The starting design was a nanobody against a phage envelope protein from the Chryseobacterium group, possibly a single domain of it.

Target: MKFTSEQIHEAQTESGNIFPVLIRQLKLLGVVNFITFVTDGHTDYFDDEKESITSEATHDLLISENTNAEKFLERLKLHQNGGTNFQTFCQDCAENGIDCWIVDLQKMTCTYYDKSGKEILVEKIPTVPL

Starting nanobody: QVQLQESGGGLVQAGGSLRLSCAASGRTFSTYSMGWFRQAPGKEREFVAAISWRRGYTYDADSVKGRFAISRDNAKNTVYLQMNSLKPEDTAVYYCAANSTLGGIGKPGKPDYWGQGTQVTVSS

Structure prediction before any mutation:
């Protein structure tokens, strides 16, 4: 395993939870991707040997069978501009049919999926200078 | 609790510069961040720039990259936003913010504290 739970926590703390900075710090630790599940808010962080560390769950939500990509995009924009916290964003995702998102640190993308595994949105993550 | 006080706003011609300051008082920051958001009339509030407190890592929104620079003075509990090459589109109320994920994709982002705001008006 290339990293520990404590190193992930330290990366979150030292980045000040500024997402693009956190992404850079996670990449430096050897994280190649991570998956956050909307139903309970936990995240799985993977190394290049497909070994993972799992964060704790924070809630319990039902994911809608009906995907509403337009509403999801509105709520995503609001969240990314500081308008909602993590719990509210997960509620917005659940109500609009988003099951998880995957951040791929090799491709520098964030992809949002519905319950069937269909890609609903792919975003590019901007690079952050060191 | 934490209180945030912005200063340095005003009227400036396009192409000009302003420097905003935000002083934090109350409980100090040991592991968090500070940043700036702005809200133009009739528009939603948008992220501008953020800095992590301990390490000083920065991130700027694409719309201001290369023109604005965020910095901090830990001894004074103060964050600054240097705004250069100002455009009429930069006209907004600028809010200081603290202690949350800022500029995020897919992670919690709502700041715990907001300042009252300072008006920046850029005339043509």
């Amino acid at each position: 395993m290339k990293f520990t739970s404590e190193q992930i926590h330290e990366a979150q703390t030292e980045s000040g939870n500024i997402f693009p900075v956190l992404i850079r710090q996670l990449k430096l630790l050897g994280v190649v991707n991570f998956i956050t599940f909307v139903t309970d808010g936990h995240t799985d962080y993977f190394d290049d040997e497909k070994e993972s560390i799992t964060s704790e769950a924070t809630h319990d939500l039902l994911i809608s069978e009906n995907t509403n990509a337009e509403k999801f995009l509105e709520r995503l924009k609001l969240h990314q501009n500081g308008g909602t916290n993590f719990q509210t964003f997960c509620q917005d995702c659940a109500e609009n049919g988003i099951d998880c998102w995957i951040v791929d640190l090799q491709k520098m993308t964030c992809t949002y999926y519905d319950k069937s595994g269909k890609e609903i949105l792919v975003e590019k993550i901007p690079t952050v200078p060191l | 609790q934490v209180q945030l006080q912005e200063s340095g706003g005003g009227l400036v011609q396009a192409g000009g510069s302003l420097r905003l300051s935000c002083a934090a008082s109350g409980r100090t920051f040991s592991t968090y961040s500070m940043g700036w958001f702005r809200q133009a009339p009739g528009k939603e509030r948008e992220f501008v720039a953020a800095i992590s407190w301990r390490r000083g890592y920065t991130y700027d929104a694409d719309s201001v990259k290369g023109r604005f620079a965020i910095s901090r003075d830990n001894a004074k509990n103060t964050v600054y936003l240097q705004m250069n090459s100002l455009k009429p589109e930069d006209t907004a109320v600028y809010y200081c913010a603290a202690n949350s994920t800022l500029g995020g994709i897919g992670k919690p982002g709502k700041p715990d504290y907001w300042g009252q705001g300072t008006q920046v008006t850029v005339s043509s």

With each chain numbered sequentially, CDR1 and CDR2 lay along target residues Glu14 to Ile18, CDR3 reached target Phe19, Thr84 and Asn85, and the framework met target Asn81 and Gly82. All structures and shifts in binding are computational predictions, untested at the bench. Each step modified the parent, the best design up to then.

## Step 1: G103N

Gly103 in CDR3 had no steady contact with the target. G103N ranked better and became the parent. The asparagine only grazed target Asn17 and Phe86, but its neighbours Leu102 and Ile105 now reached target Gln12, suggesting a reseated loop. Binder Arg54 lost its salt bridge to target Glu14.

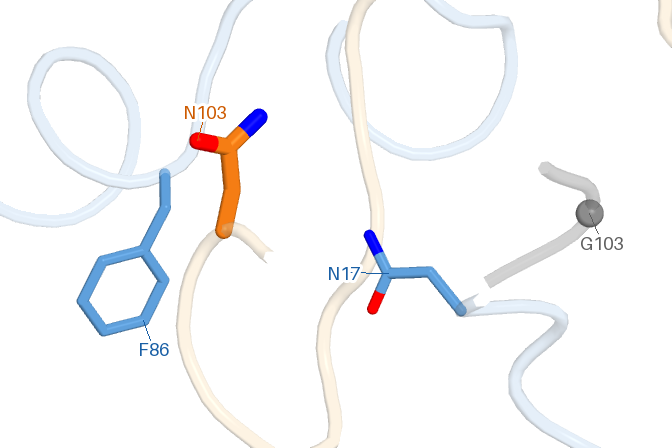
G103N near target Asn17 and Phe86, with the old side chain gray, the new orange and target residues blue. These views use one predicted model apiece and draw its polar contacts as dashes; the description keeps to bonds found in a majority of the models.

## Step 2: K110D

Lys110 in CDR3 lay against target Thr84 and Asn85, sharing a backbone hydrogen bond with Thr84. K110D ranked far worse, leaving no reliable placement for the nanobody. In this loop, the shorter, oppositely charged side chain may have failed to preserve that seating.

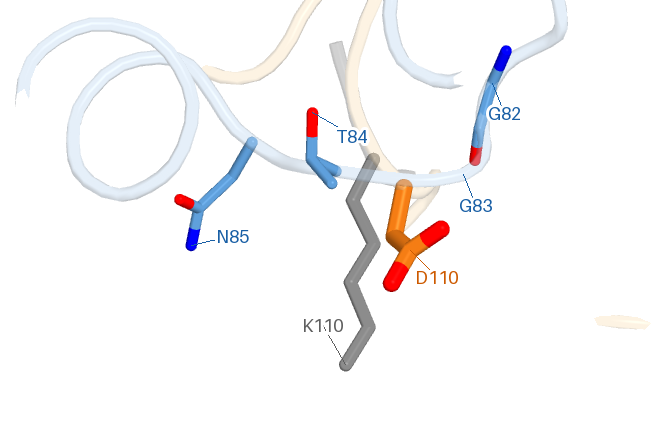
K110D beside target Gly82 through Asn85.

## Step 3: Y59T/P108R

Tyr59 in CDR2 covered target Ile18, Pro20 and Pro126, while Pro108 in CDR3 rested on target Asn17. The pair ranked far worse, and the docking became uncertain. Threonine offers much less surface to that nonpolar patch, though either swap could have been responsible.

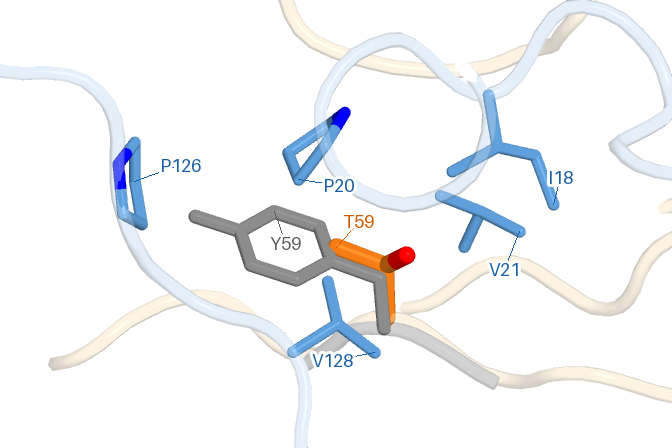
Y59T among target Ile18, Pro20, Val21, Pro126 and Val128.

## Step 4: Y59V

Here Tyr59 alone was swapped, on the same target patch. The variant ranked far worse and had no dependable pose. Since valine is hydrophobic too, the reach and flat face of the ring probably mattered.

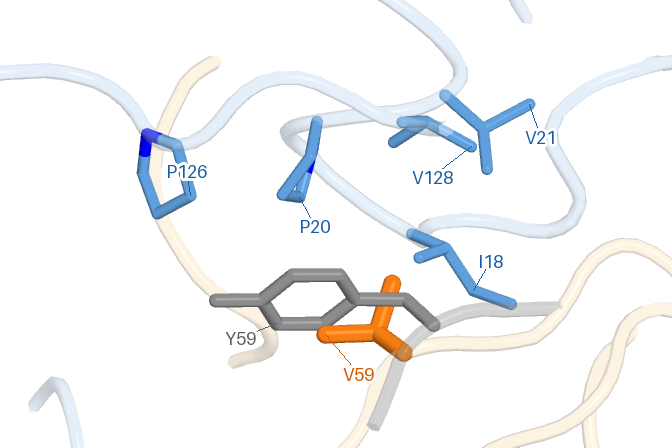
Y59V facing target Ile18, Pro20 and Pro126.

## Step 5: Y59R/N99D/P108L/G109P

Besides Tyr59 and Pro108, this changed two lightly engaged CDR3 residues: Asn99, near target Gly16 and Asn17, and Gly109, near target His79, Gly82 and Thr84. The set ranked far worse, with no settled complex. Losing the tyrosine ring again was a plausible cause, but the swaps could not be separated.

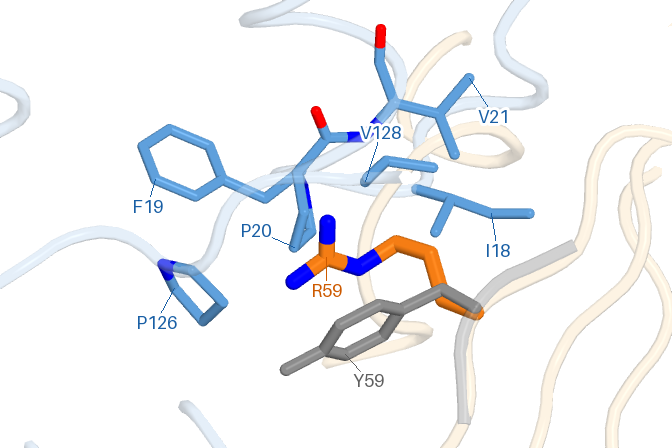
Y59R near target Ile18 through Val21, Pro126 and Val128.

## Step 6: Y32H/G104D

Tyr32 in CDR1 leaned on target Thr13 and Gly16, and Gly104 in CDR3 brushed target Asn17 and Phe86. Together the swaps ranked far worse, and no convincing pose emerged. A smaller ring may have covered less, or aspartate may have crowded the loop.

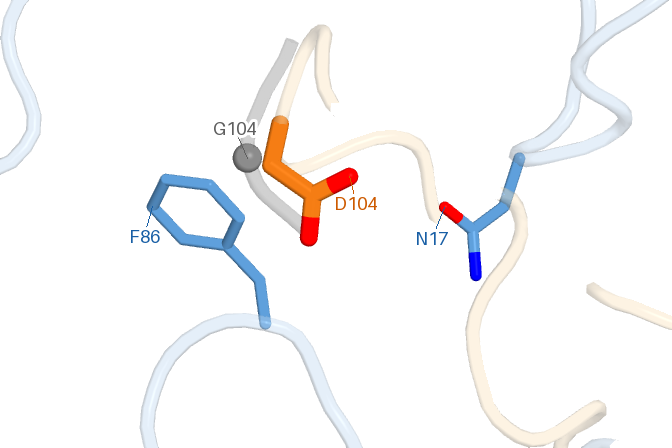
G104D beside target Asn17 and Phe86.

## Step 7: G106F/G109L

Both CDR3 glycines made only glancing contact, Gly106 with target Phe19, Leu22 and Phe34, and Gly109 with target His79, Gly82 and Thr84. This variant ranked far worse and could not be placed reliably. The loop may have needed the space or backbone freedom that glycine allows.

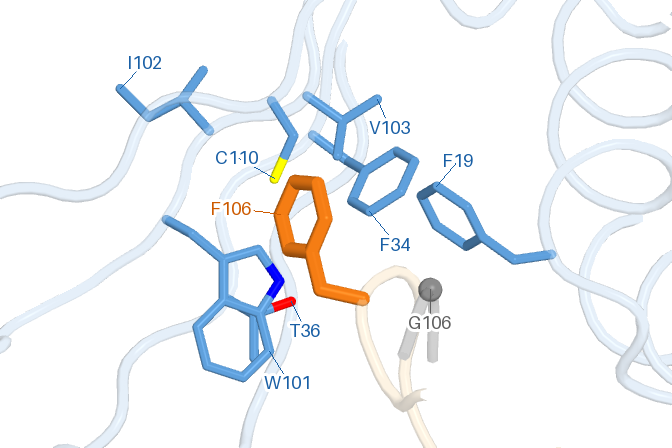
G106F near target Phe19, Phe34 and Trp101.

## Step 8: R55K/T58F/K107W/K110D

In CDR2, Arg55 formed a salt bridge with target Glu14, and Thr58 skimmed target Val21 and Val128. In CDR3, Lys107 touched target Phe89 and Trp101 and hydrogen-bonded to target His79 and Tyr112, while Lys110 still held target Thr84 and Asn85.

The combination ranked better, and all four swaps were carried forward. Lys55 touched target Glu14 without the salt bridge, Phe58 stayed peripheral, and Trp107 lay on target Ile18. Asp110 met target Asn85 and Phe86, hydrogen-bonding to the latter's backbone. Because K110D alone had ranked far worse, its effect evidently depended on its companions, perhaps through a rearranged CDR3.

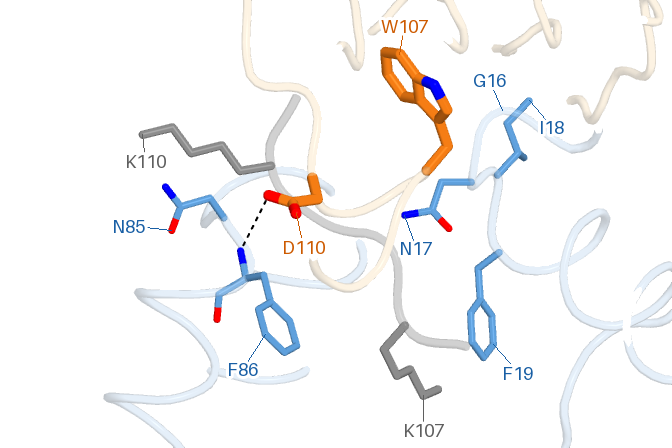
K107W/K110D with target Gly16 through Phe19, Asn85 and Phe86.

## Step 9: Y57W/G106N

Tyr57 in CDR2 sat against target Glu14 and Val21, and Gly106 just reached target Phe19. The result ranked far worse, its binding mode unresolved. Both swaps added bulk, so either might have disturbed a close fit.

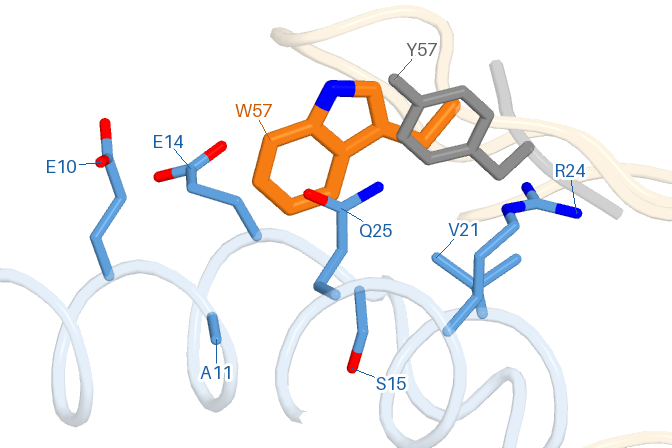
Y57W near target Glu14, Val21, Arg24 and Gln25.

## Step 10: I105P/P108M

Within CDR3, Ile105 contacted target Phe19 and Trp101, and Pro108 grazed target Gln80. This pair ranked better and gave the next parent. Pro105 nestled among target His79, Phe86, Phe89 and Trp101, whereas Met108 only brushed target Asn17 and Ile18. Binder Trp107 gained packing and a backbone hydrogen bond with target Gln80, and framework Phe47 recovered a backbone bond to target Asn81. Proline's compact ring plausibly suited the aromatic pocket, although neither swap was tested alone.

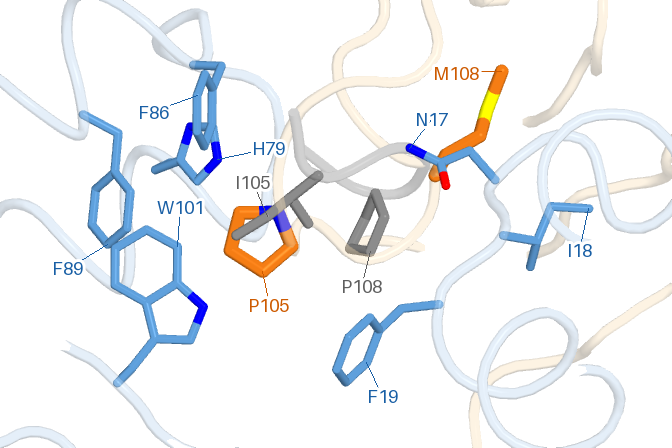
I105P/P108M with target Asn17, Ile18, His79, Phe86, Phe89 and Trp101.

## Step 11: S52T/F58T/P105F/D110E

Ser52 in CDR2 touched target Ser15 and bonded to the target's Glu14 backbone, while Phe58 skimmed target Val21 and Val128. Pro105 occupied the aromatic pocket, and Asp110 bonded to the target's Phe86 backbone.

The variant ranked far worse. Thr52 and Glu110 both lacked those hydrogen bonds, and Thr58 remained marginal. Phe105 met target Phe19, Leu22 and Phe86, giving up His79, Phe89 and Trp101. Larger side chains seemed to fit these sites less well.

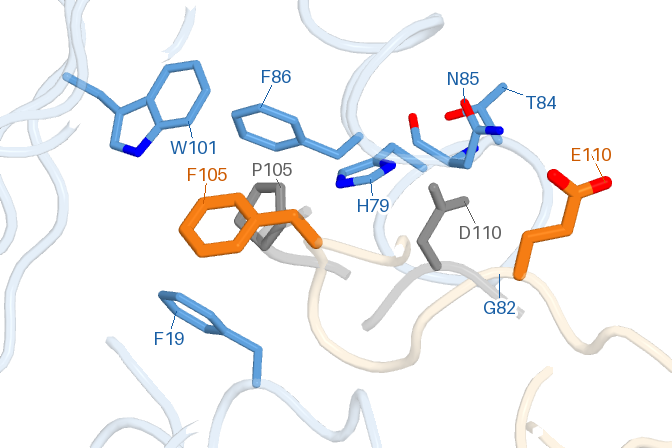
P105F/D110E near target Phe19, His79, Thr84, Asn85 and Phe86.

## Step 12: Y32R/S33I

In CDR1, Tyr32 rested on target Thr13 and Gly16; Ser33 touched target Gly16 and Ile18 and bonded to the Gly16 backbone. These swaps ranked far worse, with no trustworthy pose. Isoleucine lacks serine's hydroxyl and needs more room, though losing the tyrosine may also have hurt.

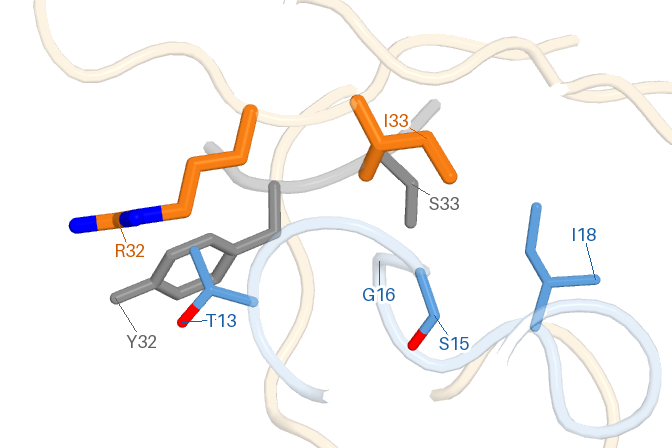
Y32R/S33I beside target Thr13, Ser15, Gly16 and Ile18.

## Step 13: Y32F/K55D/Y57I/N103Q

Tyr32 lay on target Thr13 and Gly16, Lys55 on target Glu14, and Tyr57 on target Glu14 and Val21. Asn103 now touched target Phe86 and bonded through its backbone to target Asn17. The four together ranked far worse, leaving the orientation uncertain. Repulsion between Asp55 and the target glutamate was one possible cause.

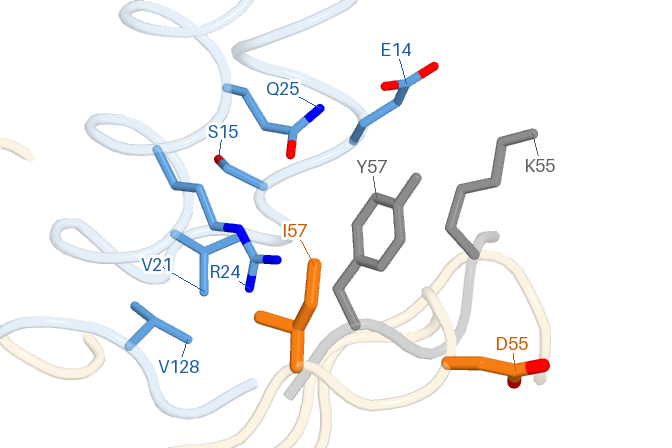
K55D/Y57I near target Glu14, Val21 and Gln25.

## Step 14: A50V

Ala50 in CDR2 sat against target Ile18. A50V ranked worse. Valine kept that contact, but binder Phe47, Arg54 and Leu102 lost hydrogen bonds to target Asn81, Thr13 and Asn17, respectively. Despite some new packing elsewhere, the extra bulk probably nudged the interface out of register.

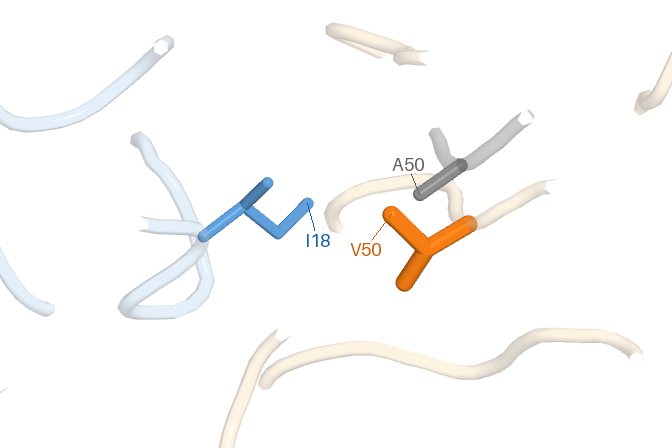
A50V against target Ile18.

## Step 15: F58L/W107G

Phe58 still only skimmed target Val21 and Val128. Trp107 now lay against target Pro20, Gln80 and Pro126, with backbone bonds to target Phe19 and Gln80. The pair ranked worse. Leu58 was equally peripheral, Gly107 made just a backbone bond to target Asn17, and the same three hydrogen bonds as in step 14 disappeared. Losing the indole's broad surface was the likelier explanation.

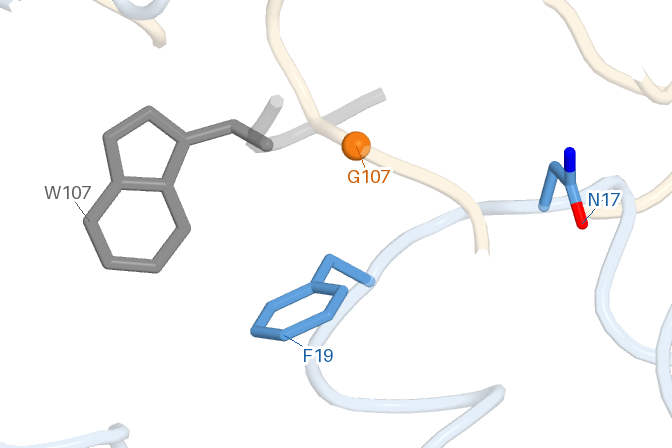
W107G beside target Asn17 and Phe19.

## What the target wants

The best design came from step 10 and carried R55K/T58F/G103N/I105P/K107W/P108M/K110D. It ranked far better than the start, with a confidently predicted interface.

Final nanobody: QVQLQESGGGLVQAGGSLRLSCAASGRTFSTYSMGWFRQAPGKEREFVAAISWRKGYFYDADSVKGRFAISRDNAKNTVYLQMNSLKPEDTAVYYCAANSTLNGPGWMGDPDYWGQGTQVTVSS

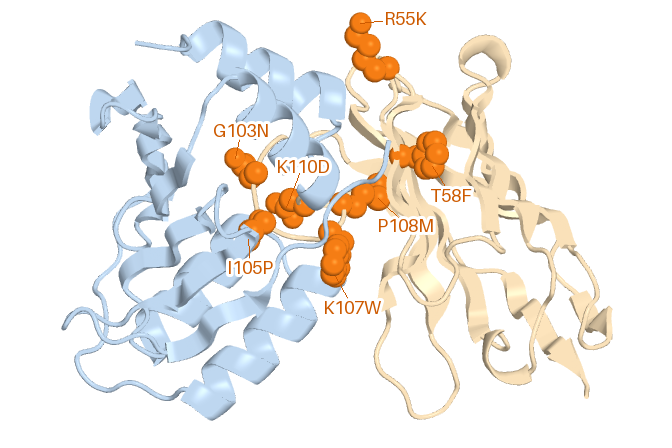
The final complex, with the target pale blue, the binder pale orange and changed side chains as orange spheres.

The predictions favor broad aromatic rings at binder positions 59 and 107, both against target Pro20 and Pro126, and a compact proline at 105 in the pocket of target His79, Phe86, Phe89 and Trp101. Along target Glu10 to Val21, they favor tyrosines at 32 and 57, small side chains at 33, 50 and 52, and positive charge at 54 and 55. Asn103 and, in this remodelled CDR3, Asp110 suit the region around target Phe86, while the framework holds target Asn81 and Gly82.

They argue against shrinking Tyr59 or enlarging Ala50. On weaker evidence from combined swaps, they also disfavor replacing binder glycines 104, 106 and 109, removing Trp107, or putting an acid beside target Glu14.